The target is TusB from Marinobacter, a subunit of a bacterial sulfurtransferase complex. The site considered here combines strand residues and an adjoining loop, which offer backbone hydrogen bonds, with a helical surface bearing acidic side chains.

Target sequence: MTSLHTLHILNKTPGHPRSAACMEALRPGDALLLTENAVLALATSGCRGINIPVYALMPDVKARGLEQNAGEAALVSYPDMVDLTARAQHIISW

The binder is an antibody Fv, with its heavy chain (HC) and light chain (LC) each numbered sequentially.

Starting design: VH: QVQLVQSGAEVKKPGSSVKVSCKASGGSFRYSTISWVRQAPGQGLEWMGGIKLYVGRLNYAQKFQGRVTITADESTSTAYMELSSLRSEDTAVYYCARRSNTGYGYYRGYVWGQGTMVTVSS VL: QSVLTQPPSVSGAPGQRVTISCTGGNSYIGDEYDVHWYQQLPGAAPKLLIYGNSNRASGVPDRFSGSQSGTSASLAITGLQADDEADYYCQSVNDDRFLSFFGGGTQLTVL

Backbone model:
Amino acid sequence: MTSLHTLHILNKTPGHPRSAACMEALRPGDALLLTENAVLALATSGCRGINIPVYALMPDVKARGLEQNAGEAALVSYPDMVDLTARAQHIISW
Amino acid sequence: QVQLVQSGAEVKKPGSSVKVSCKASGGSFRYSTISWVRQAPGQGLEWMGGIKLYVGRLNYAQKFQGRVTITADESTSTAYMELSSLRSEDTAVYYCARRSNTGYGYYRGYVWGQGTMVTVSS
Amino acid sequence: QSVLTQPPSVSGAPGQRVTISCTGGNSYIGDEYDVHWYQQLPGAAPKLLIYGNSNRASGVPDRFSGSQSGTSASLAITGLQADDEADYYCQSVNDDRFLSFFGGGTQLTVL
């Protein structure tokens, strides 16, 4: 399996300053996990141009009716999220 | 448009091992769930185990725990299933099946390979 | 023995409707599970018909339909054709636990 350096977990809306800071911090070898209101980025241009793996928490996507907007983002369950965090060398919560 | 191409038929002696490959083309391999399913002659389908490549999780059916090993190589877009300590009862067609876990693929279910016949006889 | 029970065989005349049941109790069918249905012609790999309980796979005619209620799932085939003669399997999948189970299969004969 490909190693994962930093998992960036974001729960802020796309317009939030912390979302912008998160996007600026992404590096090759990292991954982005969208949770809570951050999944709204799937319905906007907020994920455009991201060249690292993007994940979205399925319960949050479903709760907001965004299943058809997820596109190339990988949908993860809560157990999948636990596995993903366990594989990361570092975790940053935004 | 995703295709899964499996390795060719094999004839094995009892007690040996077999490793079947499953090469994916089209779609994103990294975001796949790969399952292995077998079917003995005249019998039904039997799930053996699988791997969620996007998070690195493996699971095996209890019947095969300890004898089956599932691996993958992202650089070649190939999954592998190895079954050890073969018995005549392991004679079957072995299938790989893939689901994409992206938003585009999650609700579309699995695409299957053509199958690999493994015959175990002395 | 399969944990998902299907009738071993069903039959129908051309143009008629048949249903194939798949029963697993609370442990194998229900809120935590999605049910898929497959058609297998002799000598071929299984072909997906229905995914996620009721969604038709690409290229599958609308005379095939799936449903799930309680601890049971059903595949309905209307307008039976000779080419529908095949084996049919249900599969229940619990994605959170990463577990899958197949029914024992149903042989459909078109009379």
């Amino acid at each position: 399996m490909t190693s994962l350096h930093t998992l960036h977990i974001l729960n802020k809306t796309p317009g939030h300053p912390r979302s912008a800071a998160c996007m600026e911090a992404l590096r090759p070898g990292d991954a982005l996990l969208l949770t809570e209101n951050a999944v709204l980025a799937l319905a906007t241009s907020g994920c455009r141009g991201i060249n690292i793996p993007v994940y979205a928490l399925m319960p949050d996507v479903k709760a907001r009716g965004l299943e058809q907007n997820a596109g190339e983002a990988a949908l993860v369950s809560y157990p999948d999220m636990v596995d993903l965090t366990a594989r990361a060398q570092h975790i940053i919560s935004w | 448009q995703v295709q899964l191409v499996q390795s060719g038929a094999e004839v094995k002696k009892p007690g040996s091992s077999v490793k079947v490959s499953c090469k994916a083309s089209g779609g994103s391999f990294r975001y796949s769930t790969i399952s292995w399913v077998r079917q003995a002659p005249g019998q039904g389908l039997e799930w053996m185990g699988g791997i969620k490549l996007y998070v690195g999780r493996l699971n095996y059916a209890q019947k095969f725990q300890g004898r089956v090993t599932i691996t993958a190589d992202e650089s070649t877009s190939t999954a592998y299933m190895e079954l050890s300590s073969l018995r005549s009862e392991d004679t079957a067609v072995y299938y790989c099946a893939r689901r994409s876990n992206t938003g585009y693929g999650y609700y579309r279910g699995y695409v299957w390979g053509q199958g690999t016949m493994v015959t175990v006889s002395s | 023995q399969s944990v998902l029970t299907q009738p071993p065989s069903v039959s129908g005349a051309p143009g008629q409707r048949v249903t194939i049941s798949c029963t697993g109790g609370n442990s194998y069918i229900g809120d935590e599970y999605d049910v898929h249905w497959y058609q297998q012609l002799p000598g071929a790999a299984p072909k997906l018909l229905i995914y996620g309980n009721s969604n038709r796979a690409s290229g599958v005619p609308d005379r095939f339909s799936g449903s799930q209620s309680g601890t049971s799932a059903s595949l309905a085939i209307t307008g039976l054709q000779a080419d529908d003669e095949a084996d049919y399997y249900c599969q229940s999948v619990n994605d959170d636990r990463f577990l899958s189970f197949f029914g024992g299969g149903t042989q459909l004969t078109v009379l």

All structures and binding outcomes described here are computed predictions, not measurements. In the starting model, the second HC binding loop, CDR-H2, lies against target Tyr55, Val76 and the helix carrying Asp80 and Asp83, while CDR-H3 runs along target Gly71 to Leu75. Each candidate is made from the best design so far, and its mutations are carried forward only if it improves on that design.

## Candidate 1: HC Gly105Asp

HC Gly105Asp adds an acidic side chain at a CDR-H3 position with no stable target contact. The mutation is a predicted loss for binding. The aspartate also finds no partner, so contacts do not explain the result. The loop may need glycine's flexibility, or negative charge may be unwelcome near an acidic site.

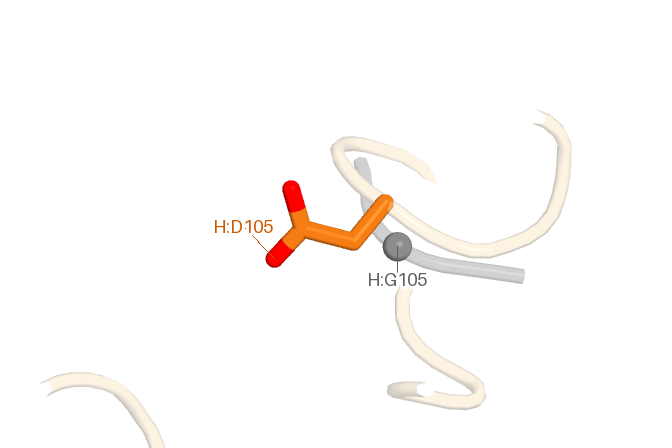
HC Gly105Asp is shown with the old side chain gray and the new one orange; target residues, blue in close-ups, are too distant to appear here. Only one of the repeated predictions is pictured each time, with dashes for its possible hydrogen bonds; the description keeps to bonds found in a majority of the models.

## Candidate 2: HC Tyr54Val + Val55Thr

HC Tyr54Val + Val55Thr alters neighbors in CDR-H2. HC Tyr54 lies against target Val76 and Asp80, hydrogen-bonds to Asp80 and makes a backbone hydrogen bond to Tyr55, while HC Val55 touches target Asp80, Asp83 and Leu84. Predicted binding falls below that of the starting design.

HC Val54 only rests against target Tyr55, whereas HC Thr55 preserves the helix contacts and adds a backbone hydrogen bond to target Arg87. Losing the tyrosine's reach and hydroxyl is the likelier cause, although the mutations are not separated.

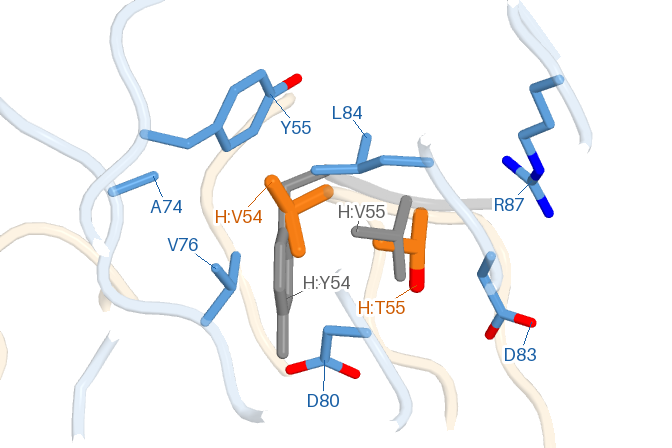
HC Tyr54Val + Val55Thr is shown with target Tyr55, Val76, Asp80, Asp83, Leu84 and Arg87.

## Candidate 3: HC Thr102Arg

HC Thr102Arg replaces a small CDR-H3 residue that sits against target Glu72. The result is expected to be a worse binder. The arginine forms a salt bridge with Glu72 and hydrogen-bonds to its backbone, but HC Tyr104 loses its contact with that residue and its backbone bond to target Gly71. Accommodating the long side chain may cost the loop more than the charge pair returns.

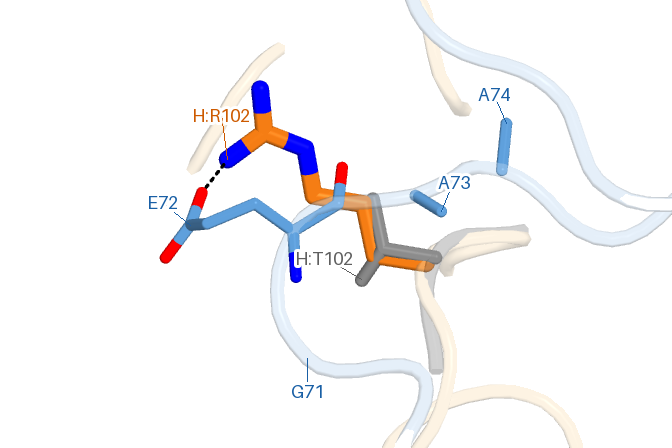
HC Thr102Arg is shown with target Gly71, Glu72, Ala73 and Ala74.

## Candidate 4: HC Tyr106Phe

HC Tyr106Phe removes the hydroxyl from a CDR-H3 ring that lies on target Met58 and Leu75. It makes predicted binding neither stronger nor weaker, and the tyrosine stays. Phenylalanine covers the same hydrophobic residues, suggesting that the ring supplies the useful contact and the hydroxyl adds little.

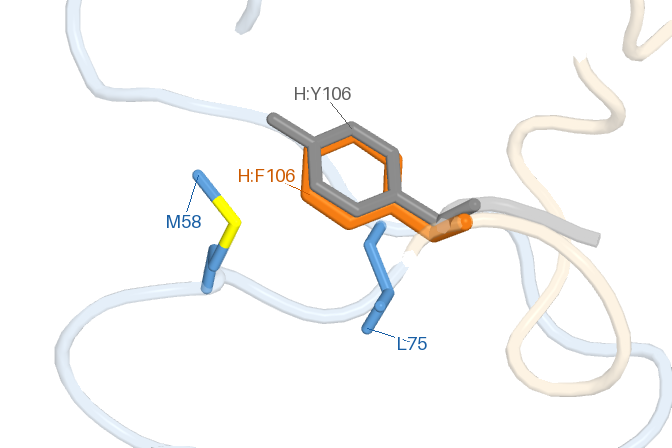
HC Tyr106Phe is shown beside target Met58 and Leu75.

## Candidate 5: HC Asn101Ser + Gly103Ser

HC Asn101Ser + Gly103Ser changes CDR-H3 residues that pair backbone to backbone with the target, the asparagine with Leu75 and the glycine with Gly71 and Ala73. The pair leaves the modelled hold on the target far looser.

HC Ser101 keeps its bond, but HC Ser103 trades the glycine's pairing for hydrogen bonds to the backbone of target Ala70 and Gly71 and contact with Leu75. HC Tyr104 loses its bond to target Gly71, and HC Tyr54 loses its grip on target Asp80. A side chain at HC position 103 plausibly prevents the backbones from approaching closely, though either mutation could contribute.

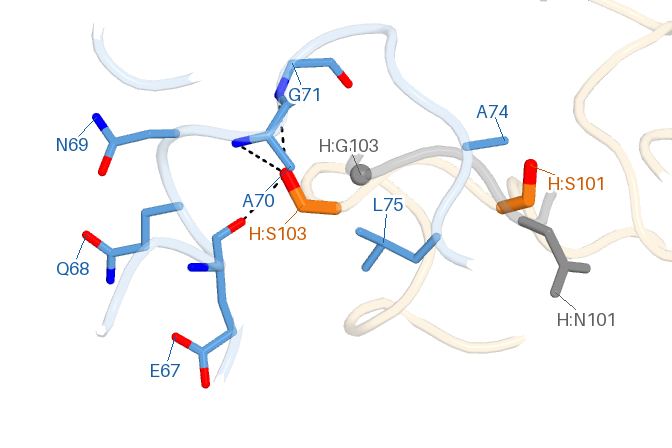
HC Asn101Ser + Gly103Ser is shown with target Glu67 through Gly71, Ala74 and Leu75.

## Candidate 6: HC Gly103Trp

HC Gly103Trp changes only the glycine that pairs with target Gly71 and Ala73. This counts as a large loss for predicted binding. Tryptophan reaches target Met58, Glu67 and Leu75, but the backbone bonds of HC positions 103 and 104 disappear. Added hydrophobic contact apparently cannot replace the close fit allowed by glycine, a reading that also suits the serine variant.

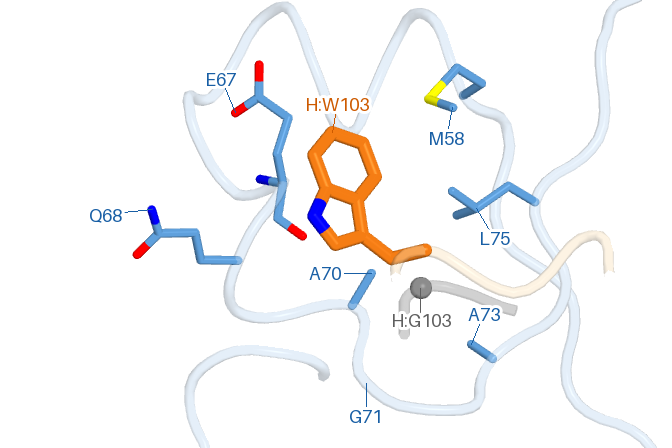
HC Gly103Trp is shown with target Met58, Glu67, Gly71, Ala73 and Leu75.

## Candidate 7: HC Lys52His

HC Lys52His replaces the CDR-H2 lysine that forms a salt bridge with target Asp80. The prediction is a severe regression from the best design so far. The variant cannot be placed reliably on the target, so its contacts are unknown. Histidine is shorter and mostly uncharged at neutral pH, and it probably cannot sustain a salt bridge that helps to anchor the loop.

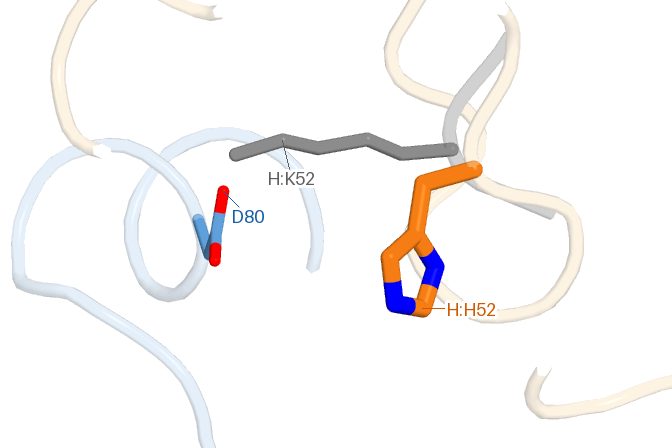
HC Lys52His is shown near target Asp80, with the variant superimposed on the earlier design's pose.

## Candidate 8: LC Asp95Asn

LC Asp95Asn neutralizes a CDR-L3 residue that lies near the like charge of target Asp80. The change is predicted to be neutral for binding and is not kept. Asparagine only grazes Asp80, and HC Arg57 loses its salt bridge to that residue. The original repulsion may be mild, or its relief may be offset by the rearrangement.

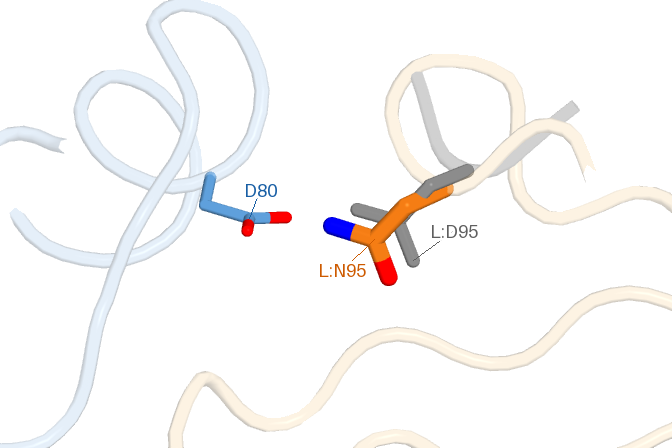
LC Asp95Asn is shown beside target Asp80.

## Candidate 9: HC Tyr31Phe + LC Ala57Pro

HC Tyr31Phe + LC Ala57Pro alters a CDR-H1 tyrosine that touches target Ala74 and a CDR-L2 alanine with no persistent target contact. Together they strengthen predicted binding, and this candidate becomes the best design so far.

HC Phe31 now meets target Pro53 and Tyr55 as well as Ala74. LC Pro57 remains out of contact, and the salt bridge from HC Arg57 to target Asp80 is lost. Without its hydroxyl, the ring may settle better on this largely nonpolar patch. Proline could also help by stiffening its own loop, so neither mutation can take sole credit.

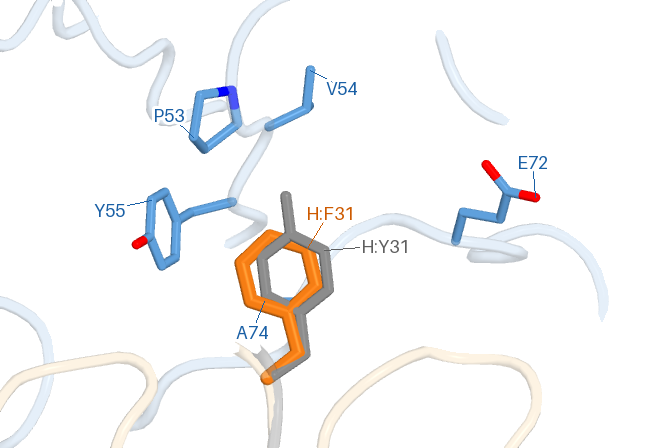
HC Tyr31Phe is shown with target Pro53, Val54, Tyr55, Glu72 and Ala74.

## Candidate 10: HC Tyr107Arg

HC Tyr107Arg replaces a CDR-H3 ring that rests against target Glu67. It leaves the modelled hold tighter and is carried forward with HC Phe31 and LC Pro57.

The arginine has no lasting target contact, so no direct interaction explains the gain. HC Thr102 gains contact with target Ala73, while HC Tyr104 loses its backbone bond to target Gly71, which therefore seems dispensable. Longer-range attraction to the acidic site or a small adjustment of the loop may be responsible.

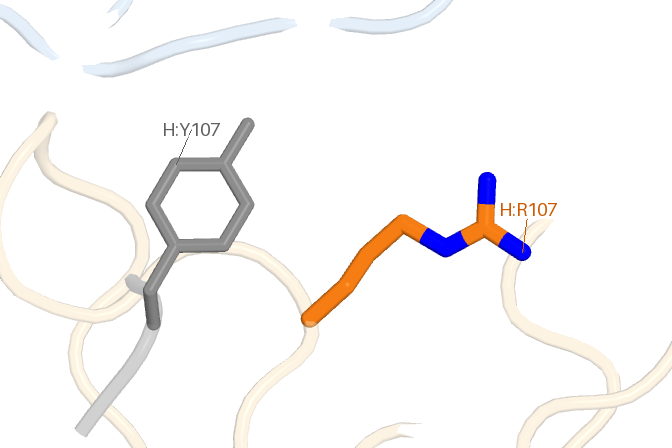
HC Tyr107Arg is shown with the old binder superimposed on the new pose and no target residue near enough to draw.

## Candidate 11: HC Tyr104His

HC Tyr104His puts a smaller, polar ring where CDR-H3 lies against target Gly71 and Glu72. The mutation is neutral for predicted binding and is not retained. Histidine still touches Gly71 and exchanges packing against Glu72 for a hydrogen bond, apparently an even trade.

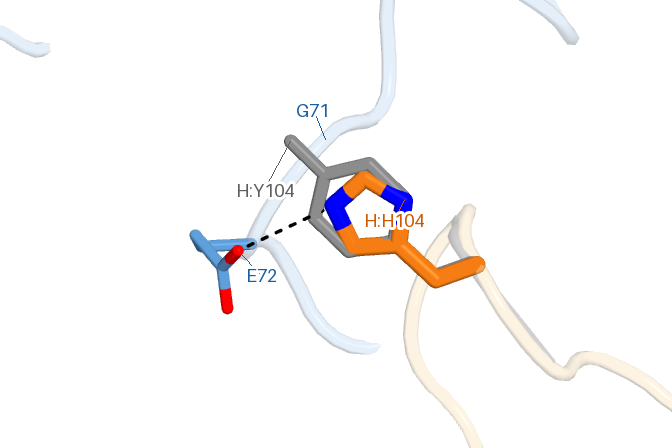
HC Tyr104His is shown with target Gly71 and Glu72.

## Candidate 12: HC Val55Trp

HC Val55Trp enlarges the CDR-H2 residue that now sits against target Asp80 and Asp83. Computed binding drops far below that of the best design so far.

Tryptophan additionally reaches target Val76, Leu84 and Arg87, but the binder shifts position. HC Tyr54 gains contacts with target Arg87 while losing its backbone bond to target Tyr55, and HC Arg30 and Phe31 leave target Pro53. The bulky ring seems to lever the binder out of a better arrangement, despite touching more of the target itself.

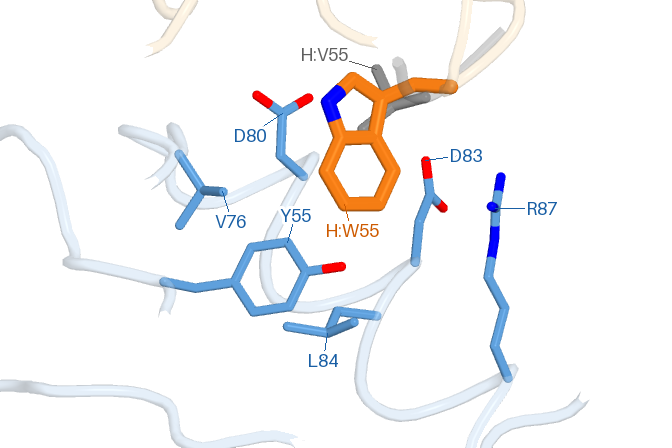
HC Val55Trp is shown with target Tyr55, Val76, Asp80, Asp83, Leu84 and Arg87, the old binder superimposed on the new pose.

## Candidate 13: HC Tyr54Ile + Thr102Ser

HC Tyr54Ile + Thr102Ser replaces the tyrosine that engages target Tyr55, Val76 and Asp80, and the threonine that touches target Glu72 and Ala73. The candidate is expected to be a worse binder.

HC Ile54 touches only target Tyr55, and HC Ser102 only target Glu72. HC Arg57 rearranges on the helix, and LC Asp96 leaves target Pro79. The resemblance to candidate 2 suggests that a branched aliphatic residue cannot stand in for HC Tyr54, but a second mutation again clouds the attribution.

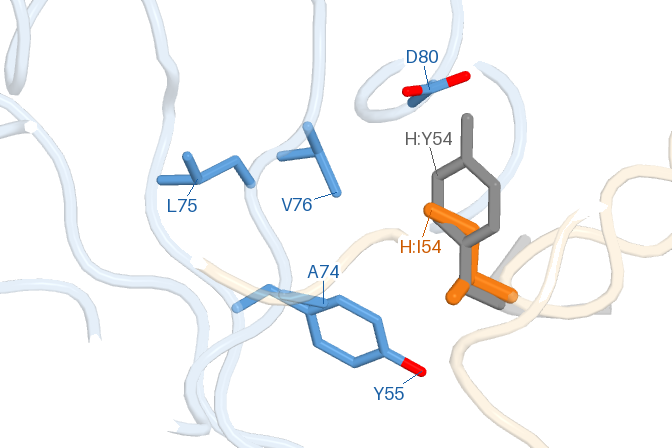
HC Tyr54Ile is shown with target Tyr55, Ala74, Leu75, Val76 and Asp80.

## Candidate 14: HC Tyr104Phe

HC Tyr104Phe removes the hydroxyl from the ring beside target Gly71 and Glu72. Predicted affinity is neither raised nor lowered, so the tyrosine remains. Phenylalanine keeps the same contacts. Taken with the histidine variant, this suggests that the position accepts rings of differing polarity.

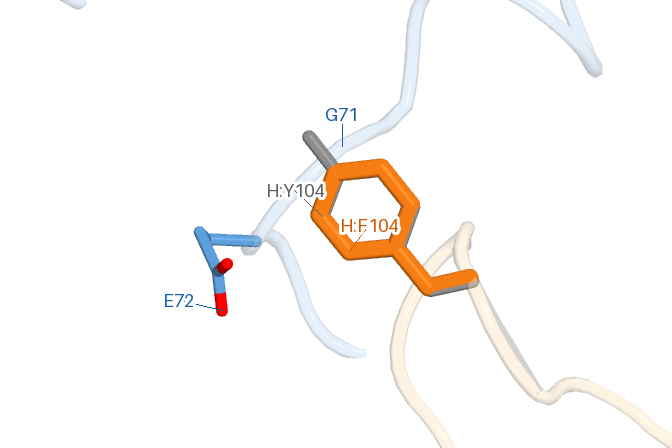
HC Tyr104Phe is shown with target Gly71 and Glu72.

## Candidate 15: HC Ile51Thr

HC Ile51Thr places a smaller, polar residue at a CDR-H2 position that only brushes target Met1. The modelled hold stays about as it was, and the mutation is not kept. Threonine makes no stable target contact, so the original touch probably contributes little.

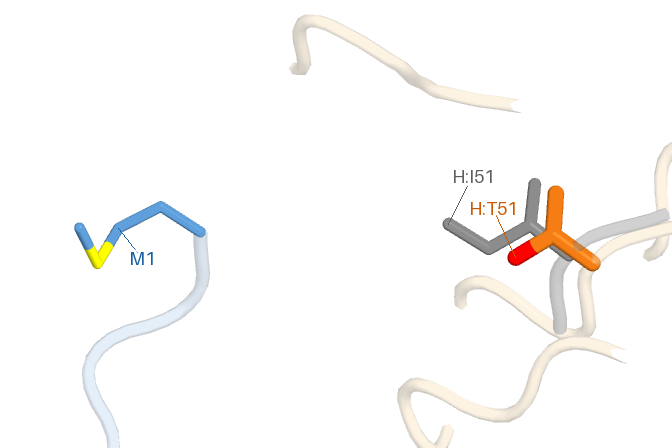
HC Ile51Thr is shown near target Met1.

## What the predictions favor

The best design overall is candidate 10, which carries HC Tyr31Phe + HC Tyr107Arg + LC Ala57Pro. It is predicted to bind better than the starting design, and its interface is modelled with confidence.

Final design: VH: QVQLVQSGAEVKKPGSSVKVSCKASGGSFRFSTISWVRQAPGQGLEWMGGIKLYVGRLNYAQKFQGRVTITADESTSTAYMELSSLRSEDTAVYYCARRSNTGYGYRRGYVWGQGTMVTVSS VL: QSVLTQPPSVSGAPGQRVTISCTGGNSYIGDEYDVHWYQQLPGAAPKLLIYGNSNRPSGVPDRFSGSQSGTSASLAITGLQADDEADYYCQSVNDDRFLSFFGGGTQLTVL

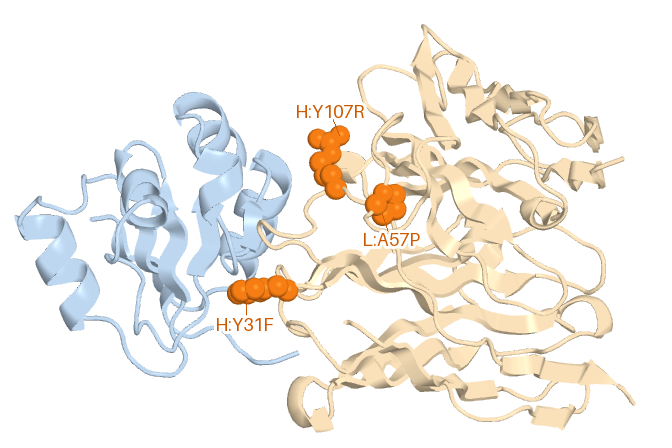
The final complex is shown with the target pale blue, the binder pale orange and the side chains that differ from the start as orange spheres.

Against the acidic helix, the predictions favor a long, positive side chain at HC position 52 for target Asp80, a compact residue at HC 55 and, less certainly, tyrosine at HC 54. Along target Gly71 to Leu75, they favor backbone pairing through HC Asn101 and Gly103, with threonine preferred to arginine at HC 102. Rings serve at HC 104 and at HC 106, which covers target Met58 and Leu75, and neither appears to need a hydroxyl. Arginine is preferred to tyrosine at HC 107, and HC Phe31 on target Pro53, Tyr55 and Ala74 is favored at least in combination with LC Pro57.

The predictions argue most strongly against replacing HC Gly103, putting histidine in place of HC Lys52 or adding bulk at HC 55, and they also disfavor aspartate at HC 105. At this site they reward preserving the close fit of the loops over adding contacts that disturb it.